Sequence changes in a minibinder against an actinomycete protein

The target is a substrate-binding domain-containing protein from Actinomycetes.

Target sequence: MSAAHFGGARAVTAHLTALGHRRIGVVGGPHNWLAGQARLAGHTSALADVGVLADPALVRSAEPTAELGHRAAAELLDLPDRPTALVCFNDKAAVGALAAATERGLRVPADLSVTGFDDIDLASATTPRLTTVRQPLQEMGRIAVGLLVRLLDQHQLEALHIELATELVVRESTGPVPA

Starting binder: MSADEIMQARVIKAAKEVVKLLAKQFADRFGSEKAFIEQFLSPRGQRILKPEFEEEGLGKFFDEKLIRELKALQ

Co-folded model of the target and the binder:
Amino acid sequence: MSAAHFGGARAVTAHLTALGHRRIGVVGGPHNWLAGQARLAGHTSALADVGVLADPALVRSAEPTAELGHRAAAELLDLPDRPTALVCFNDKAAVGALAAATERGLRVPADLSVTGFDDIDLASATTPRLTTVRQPLQEMGRIAVGLLVRLLDQHQLEALHIELATELVVRESTGPVPA
Amino acid sequence: MSADEIMQARVIKAAKEVVKLLAKQFADRFGSEKAFIEQFLSPRGQRILKPEFEEEGLGKFFDEKLIRELKALQ
Repeated sequence: MSAAHFGGARAVTAHLTALGHRRIGVVGGPHNWLAGQARLAGHTSALADVGVLADPALVRSAEPTAELGHRAAAELLDLPDRPTALVCFNDKAAVGALAAATERGLRVPADLSVTGFDDIDLASATTPRLTTVRQPLQEMGRIAVGLLVRLLDQHQLEALHIELATELVVRESTGPVPA
Repeated sequence: MSADEIMQARVIKAAKEVVKLLAKQFADRFGSEKAFIEQFLSPRGQRILKPEFEEEGLGKFFDEKLIRELKALQ
């Protein structure tokens, strides 16, 4: 279980609570994924920091595709007292959430904040661009080429024990809680 | 085989070993080995990897053939 999942998700929810959000829906991954459990725990920790008790009614679990993210987001947005923000398992699910918001006439971020995870290229191509968590691909690339050079120099590769951090990337899909 | 063709084959072989190792290492972070490889070799991943190859004098071997071979590991 990686501290990066917990820390990344905690940072996302802390960003939203600093913007005034309290009722935050979770478009989560499958309930049996360790990554999903860690991200939900990080989210719950950030809510606790501002005195908010996690509400299971605000959580949906599904494979994090655009189609299933759309469905989960739609269910959350159709609640009587809908959430003002959605934290999505990944950027693909967040694209589905953006579509669900558009279908309901909700403006992102003015009426609803939406966040993703991974910072895939799609996150900077959406409208609005997604606030998300960036995976450390630069560090992974540097490590990869270092290992490549070692193999070319006829050294054997050893087991890796590498902790890499994530980074919150704030874009236009998050804003202050609506009045 | 030319010296470049020999070196290209060595680079491809070594890169496959590295990608297999990293896919195993980072599978949980991305959800699966396949998901890691998809992001690692995405257009953004390639923009990151190209200058790393160039820094080590391997830039001529960072080409479509290498990328195709690595994506086939999925």

All structures and effects described here were computed, not measured in experiments.

1. Swapping binder valine 11 to isoleucine, in the first helix, was predicted to leave binding about the same. Both side chains rested on target Leu152, so the extra carbon found no new partner, while binder Met7 and Ala14 slipped off that leucine. The starting design remained the running best.

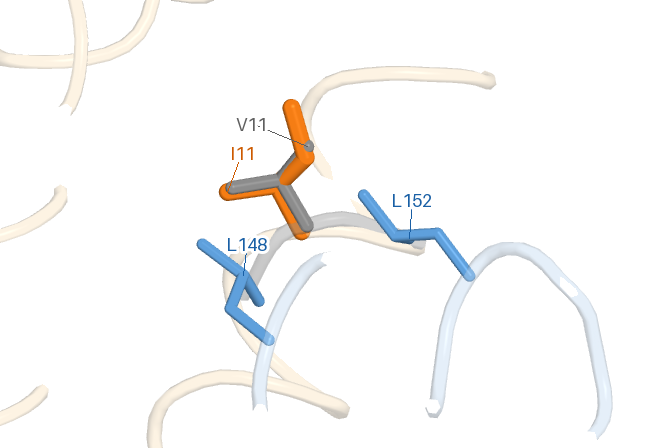
Valine 11 to isoleucine near target Leu148 and Leu152, with the old side chain gray, the new one orange and target residues blue. Throughout, dashed lines are the polar contacts of just the one model drawn; the discussion ignores those that don't recur across predictions.

2. Changing phenylalanine 30 to tyrosine and phenylalanine 40 to tryptophan was expected to reduce affinity. Binder Phe30, in the first helix, had packed against target Gln135 and Met140, and Phe40, in the second, against Met140, Gly141 and Ala144. Their replacements only grazed the target, suggesting that larger, more polar rings fitted this patch poorly. Neither swap was kept.

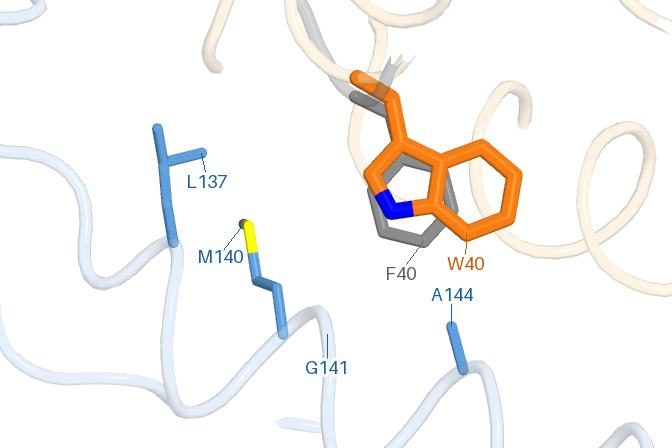
Phenylalanine 40 to tryptophan, with target Leu137, Met140, Gly141 and Ala144.

3. Glutamine 25 to histidine, in the first helix, made no appreciable difference to predicted binding. The glutamine had touched target Leu160 and hydrogen-bonded to its backbone. Histidine lay against both Leu160 and Ile162 and bonded to the Ile162 backbone instead, apparently an even trade. The running best did not change.

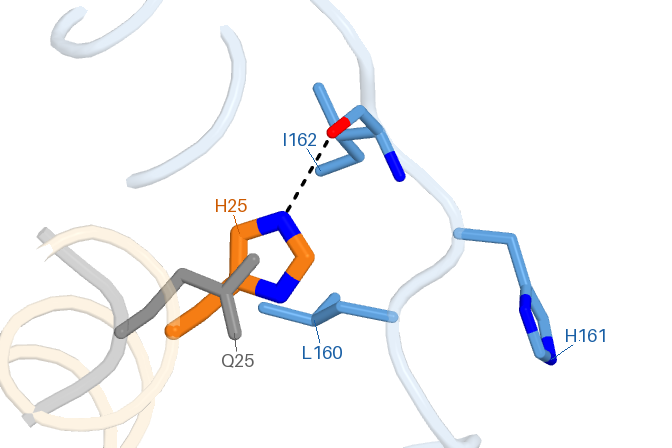
Glutamine 25 to histidine beside target Leu160, His161 and Ile162.

4. Phenylalanine 36 to serine, in the second helix, was predicted to weaken binding and was dropped. The ring had only brushed target Met140, and serine made no lasting contact, but binder Gln39 also lost its hold on target Asp118. The phenylalanine may have mattered mostly as a support for the binder's own fold.

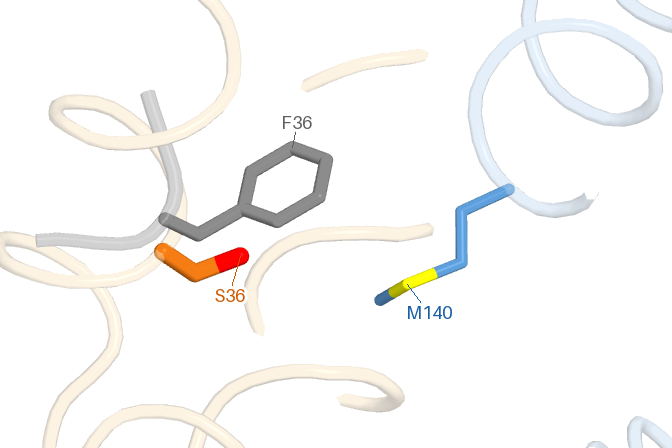
Phenylalanine 36 to serine near target Met140.

5. With methionine 7 to aspartate and valine 11 to methionine, expected affinity hardly moved. Aspartate gave up the contact that binder Met7 had made with target Leu152, while the longer Met11 reached both Leu148 and Leu152. Gain and loss along the first helix may have cancelled, and the starting design stayed in place.

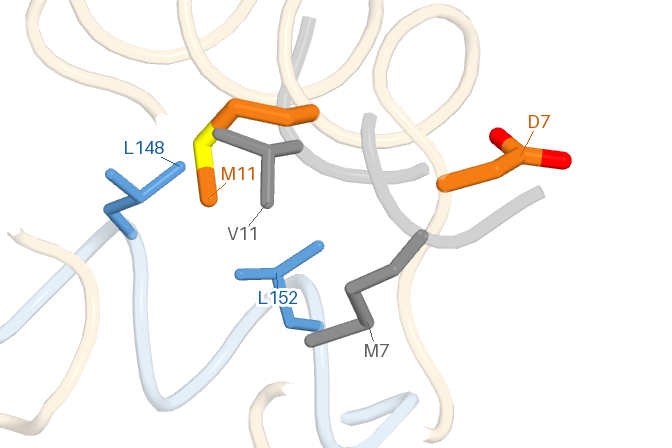
Valine 11 to methionine and methionine 7 to aspartate, with target Leu148 and Leu152.

6. Arginine 29 to glutamine, together with glutamate 38 to lysine, was predicted to strengthen binding. Late in the first helix, Gln29 kept the arginine's hydrogen bonds to target Gln135 and the Leu164 backbone, but exchanged broad packing for contact with Ala4. Binder Asp28 gained a backbone partner in target Met1, and binder Gln25 one in Ile162. In the second helix, Lys38 replaced a salt bridge to target Lys92 with a like-charge pairing, which does not explain a gain. Neither swap could be credited alone, and both entered the new running best.

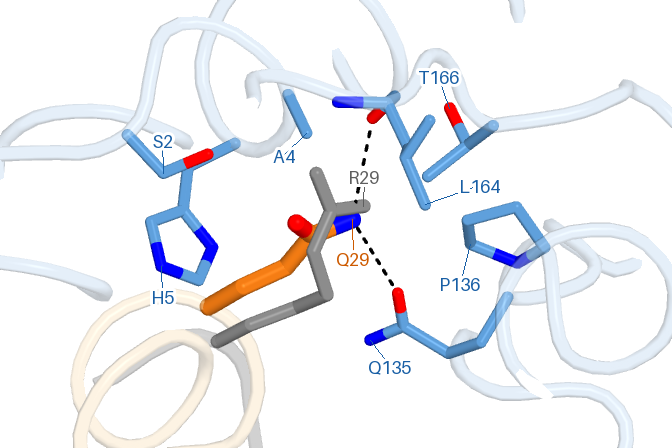
Arginine 29 to glutamine among target Ala4, His5, Gln135, Pro136 and Leu164.

7. The pairing of alanine 35 to glutamate and glutamate 52 to aspartate was expected to hurt affinity. In the second helix, Glu35 put a negative charge near target Asp118, where alanine had made no contact. In the third, Asp52 still packed on target Arg142 and Val145 and added a bond to the Arg142 backbone. Binder Asp28 lost its hydrogen bond to target Met1. The cause was unclear, and the variant was set aside.

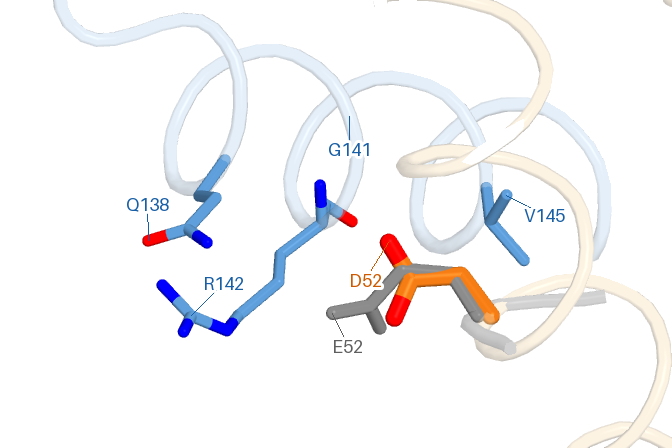
Glutamate 52 to aspartate, with target Arg142 and Val145.

8. Glutamine 25 to histidine returned alongside alanine 35 to glutamate, and the combination was expected to enhance affinity. His25 preserved the hydrogen bond to the target's Ile162 backbone and added packing against that residue. Glu35 again sat near target Asp118, so that like-charge pairing was evidently tolerable. The ring's extra packing may have helped, but histidine alone had been neutral in the starting design, so the credit stayed with the pair. This became the running best.

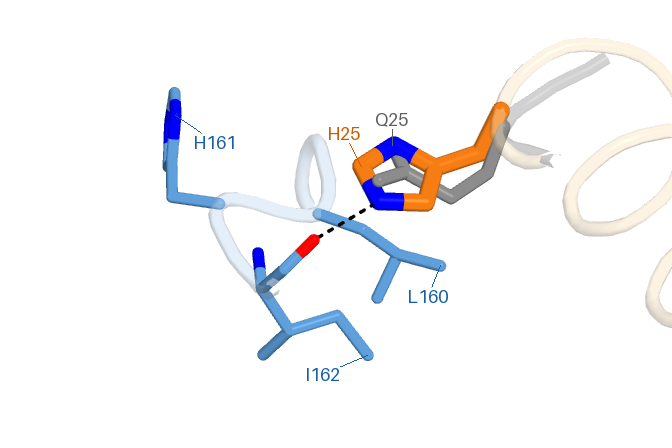
Glutamine 25 to histidine, with target Leu160, His161 and Ile162.

9. Leucine 21 to valine plus leucine 58 to tyrosine was predicted to weaken binding. The shorter Val21, in the first helix, still touched target Leu160 but no longer reached Leu157. Tyr58, in a loop, kept target Leu152 but lost Leu148, and binder Met7 and Val11 came away from Leu152. Thinner hydrophobic coverage was the likely cost, and both leucines were retained.

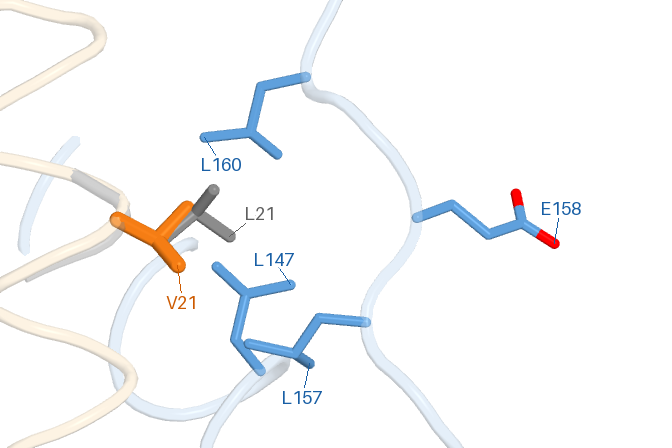
Leucine 21 to valine near target Leu157 and Leu160.

10. Predicted binding held steady after lysine 38 to arginine and isoleucine 48 to valine. Arg38 had no consistent target contact, ending the like-charge pairing with target Lys92. Val48, in the third helix, covered target Leu137 and Gln138 as isoleucine had, so a smaller branched side chain seemed adequate. Binder Glu52 gained a salt bridge to target Arg142, yet the running best stood.

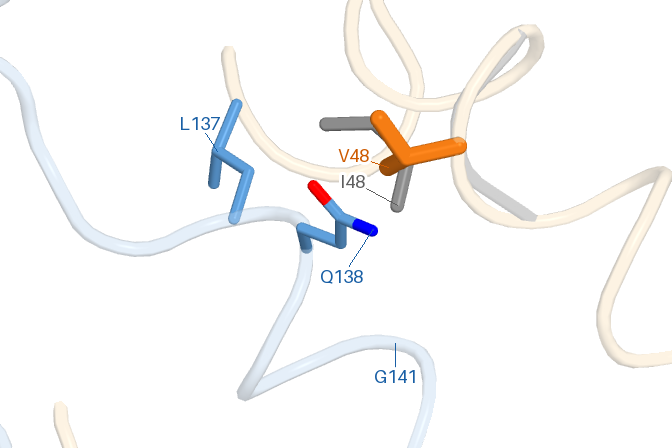
Isoleucine 48 to valine against target Leu137 and Gln138.

11. Arginine 10 to tryptophan with histidine 25 to alanine was expected to reduce affinity sharply. Binder Arg10 had packed on target Leu152 and hydrogen-bonded to its backbone, whereas tryptophan scarcely met it. Ala25 still touched target Leu160 but lost both the packing and the hydrogen bond at Ile162. The first helix thus gave up polar anchors at separate sites, a plausible reason for the drop. Both swaps were discarded.

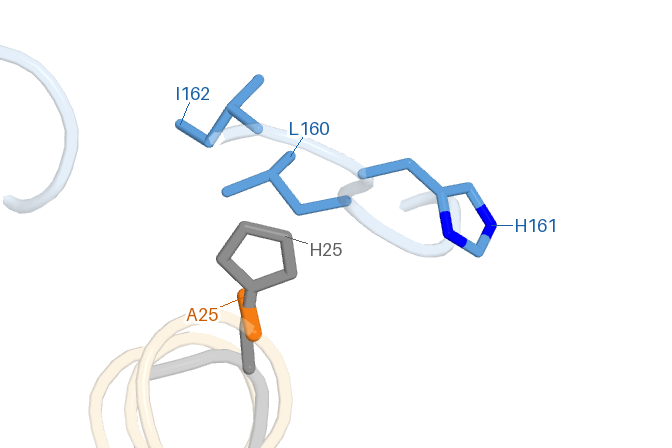
Histidine 25 to alanine beside target Leu160 and Ile162.

12. Leucine 22 to methionine and glutamate 52 to serine left expected affinity essentially unchanged. In the first helix, Met22 extended the leucine's contact with target Ala144 to include Met140 and Ile143. Ser52 stayed on target Val145 but lost Arg142. The wider packing may have offset that loss, and neither swap was carried forward.

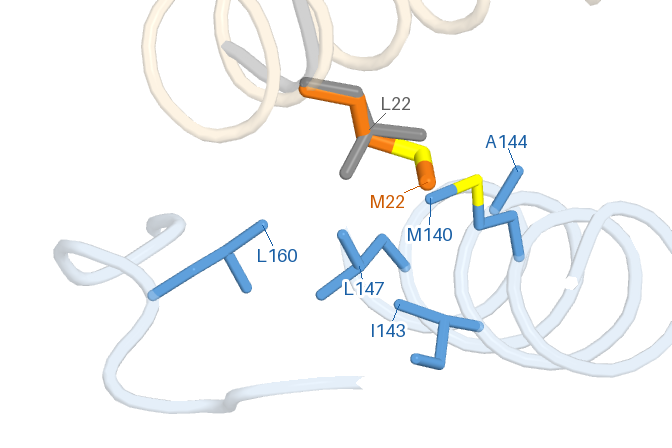
Leucine 22 to methionine, with target Met140, Ile143 and Ala144.

13. Glycine 31 to valine, in the loop after the first helix, was predicted to strengthen binding. Glycine had made no stable contact, while valine settled against target Trp33 and Phe89. Binder Arg44 also gained a salt bridge and a backbone hydrogen bond with target Asp119. This lone swap probably worked by covering an unused aromatic patch with a nonpolar side chain, and it joined the running best.

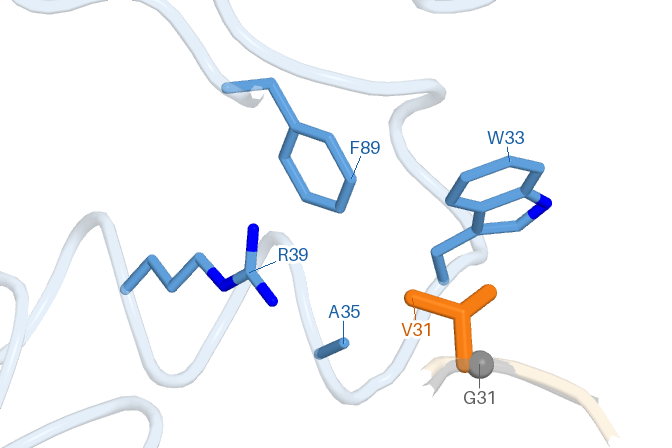
Glycine 31 to valine next to target Trp33 and Phe89.

14. A large loss of affinity was expected from phenylalanine 26 to glycine combined with glutamate 56 to tryptophan. Binder Phe26 had spanned target Met140, Ile162 and Leu164, and glycine left that hydrophobic cluster while probably destabilizing the first helix. Trp56, in the third helix, merely touched the same target Val145 and Val149 as glutamate. The missing phenylalanine was the likelier cause, though it was not tested alone. The variant was rejected.

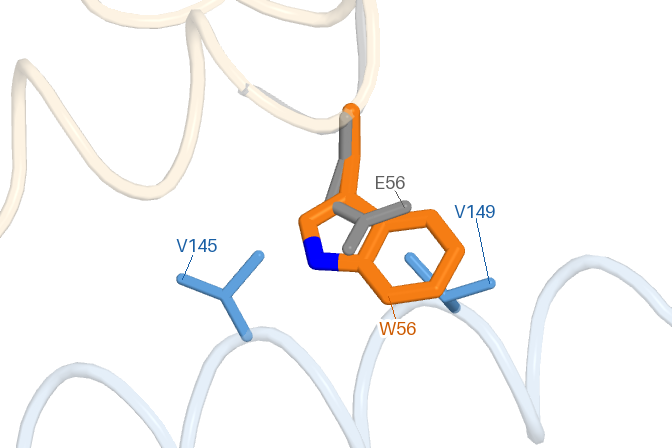
Glutamate 56 to tryptophan near target Val145 and Val149, with the old binder laid onto the new pose.

15. Valine 18 to isoleucine and phenylalanine 30 to histidine, both in the first helix, were predicted to weaken binding greatly. Ile18 added target Leu151 to the valine's contacts with Ala144, Leu147 and Leu148. His30 left target Gln135, Leu137 and Met140 for Trp33 and Phe89, and hydrogen-bonded to target Arg39. As with the earlier tyrosine, a more polar ring seemed unable to hold the phenylalanine's site, although crowding by Ile18 could have contributed. Neither was adopted.

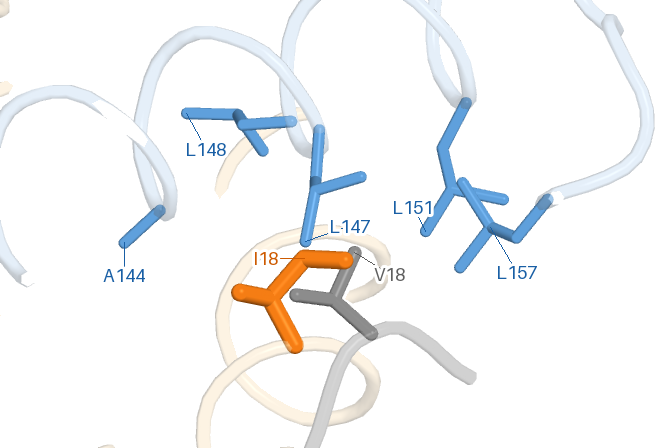
Valine 18 to isoleucine among target Ala144, Leu147, Leu148 and Leu151.

16. Arginine 47 to lysine, in the third helix, was expected to neither help nor hurt. The arginine's salt bridge to target Asp121 disappeared, and lysine found no replacement. That bridge apparently added little, as is common when water competes for the charges. The running best kept its arginine.

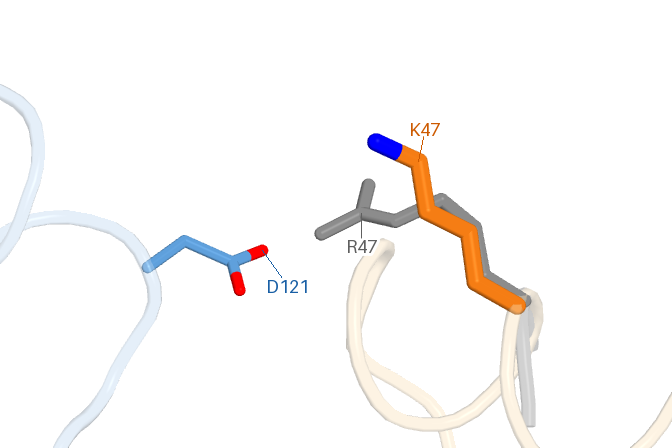
Arginine 47 to lysine near target Asp121.

17. Alanine 14 to proline with arginine 44 to lysine had little effect on predicted binding. Pro14 touched target Leu151 and Leu152 as alanine had, but binder Met7 and Arg10 left Leu152, perhaps because proline distorted the first helix. In the third helix, Lys44 preserved the arginine's salt bridge and hydrogen bond with target Asp119, while losing its bond to Asp121. These swaps were not kept.

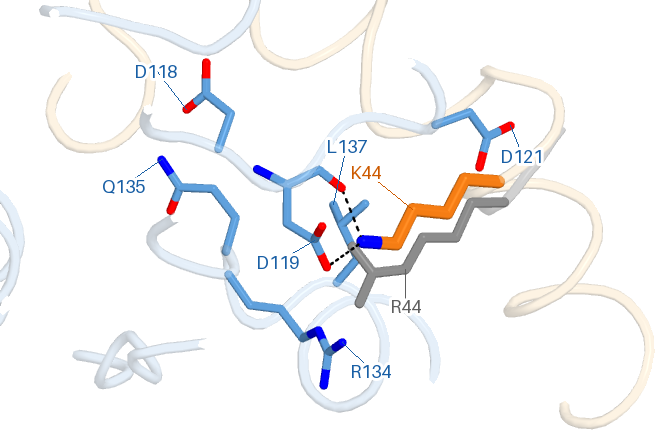
Arginine 44 to lysine, with target Asp119, Asp121, Arg134 and Leu137.

The best design overall was variant 13, predicted to bind far more strongly than the start. It carried glutamine 25 to histidine, arginine 29 to glutamine, glycine 31 to valine, alanine 35 to glutamate and glutamate 38 to lysine, and its interface was modelled with confidence.

Final binder: MSADEIMQARVIKAAKEVVKLLAKHFADQFVSEKEFIKQFLSPRGQRILKPEFEEEGLGKFFDEKLIRELKALQ

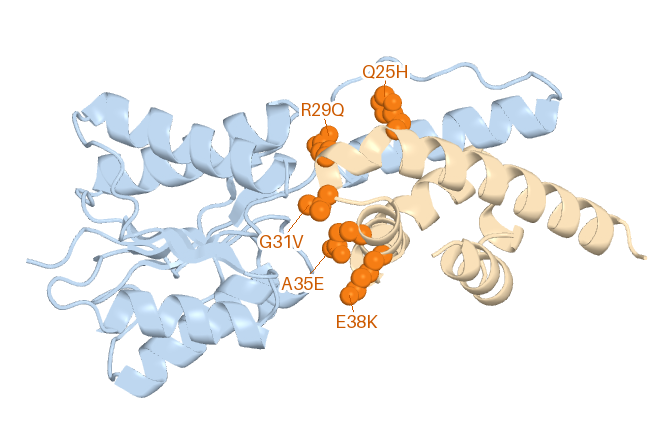
The final complex, with the target pale blue, the binder pale orange and side chains that differ from the start as orange spheres.

The predictions favor a binder that covers the target's hydrophobic helix from Leu137 to Leu152 and the nearby Leu157, Leu160, Ile162 and Leu164. That means phenylalanines at binder positions 26, 30 and 40, supported by Phe36, and aliphatic side chains at 18, 21, 22 and 58. A small nonpolar residue at 31, against target Trp33 and Phe89, was the only single swap predicted to help.

Around that core, the models favor hydrogen bonds to the target backbone, from histidine at 25 to Ile162 and from glutamine at 29 to Leu164, which also bonded to target Gln135. Arg10 made a similar bond to Leu152, though one neutral variant did without it. Charge pairing seemed less important, since the bridge from binder position 47 was dispensable and like charges were tolerated at 35 and 38.

The changes to avoid, on these predictions, are shrinking the side chain at 36 and probably those at 21, 25 and 26, and putting more polar or bulkier rings at 30 and 40. Apart from position 36, those warnings rest on paired swaps, so the blame for any one position remains an inference.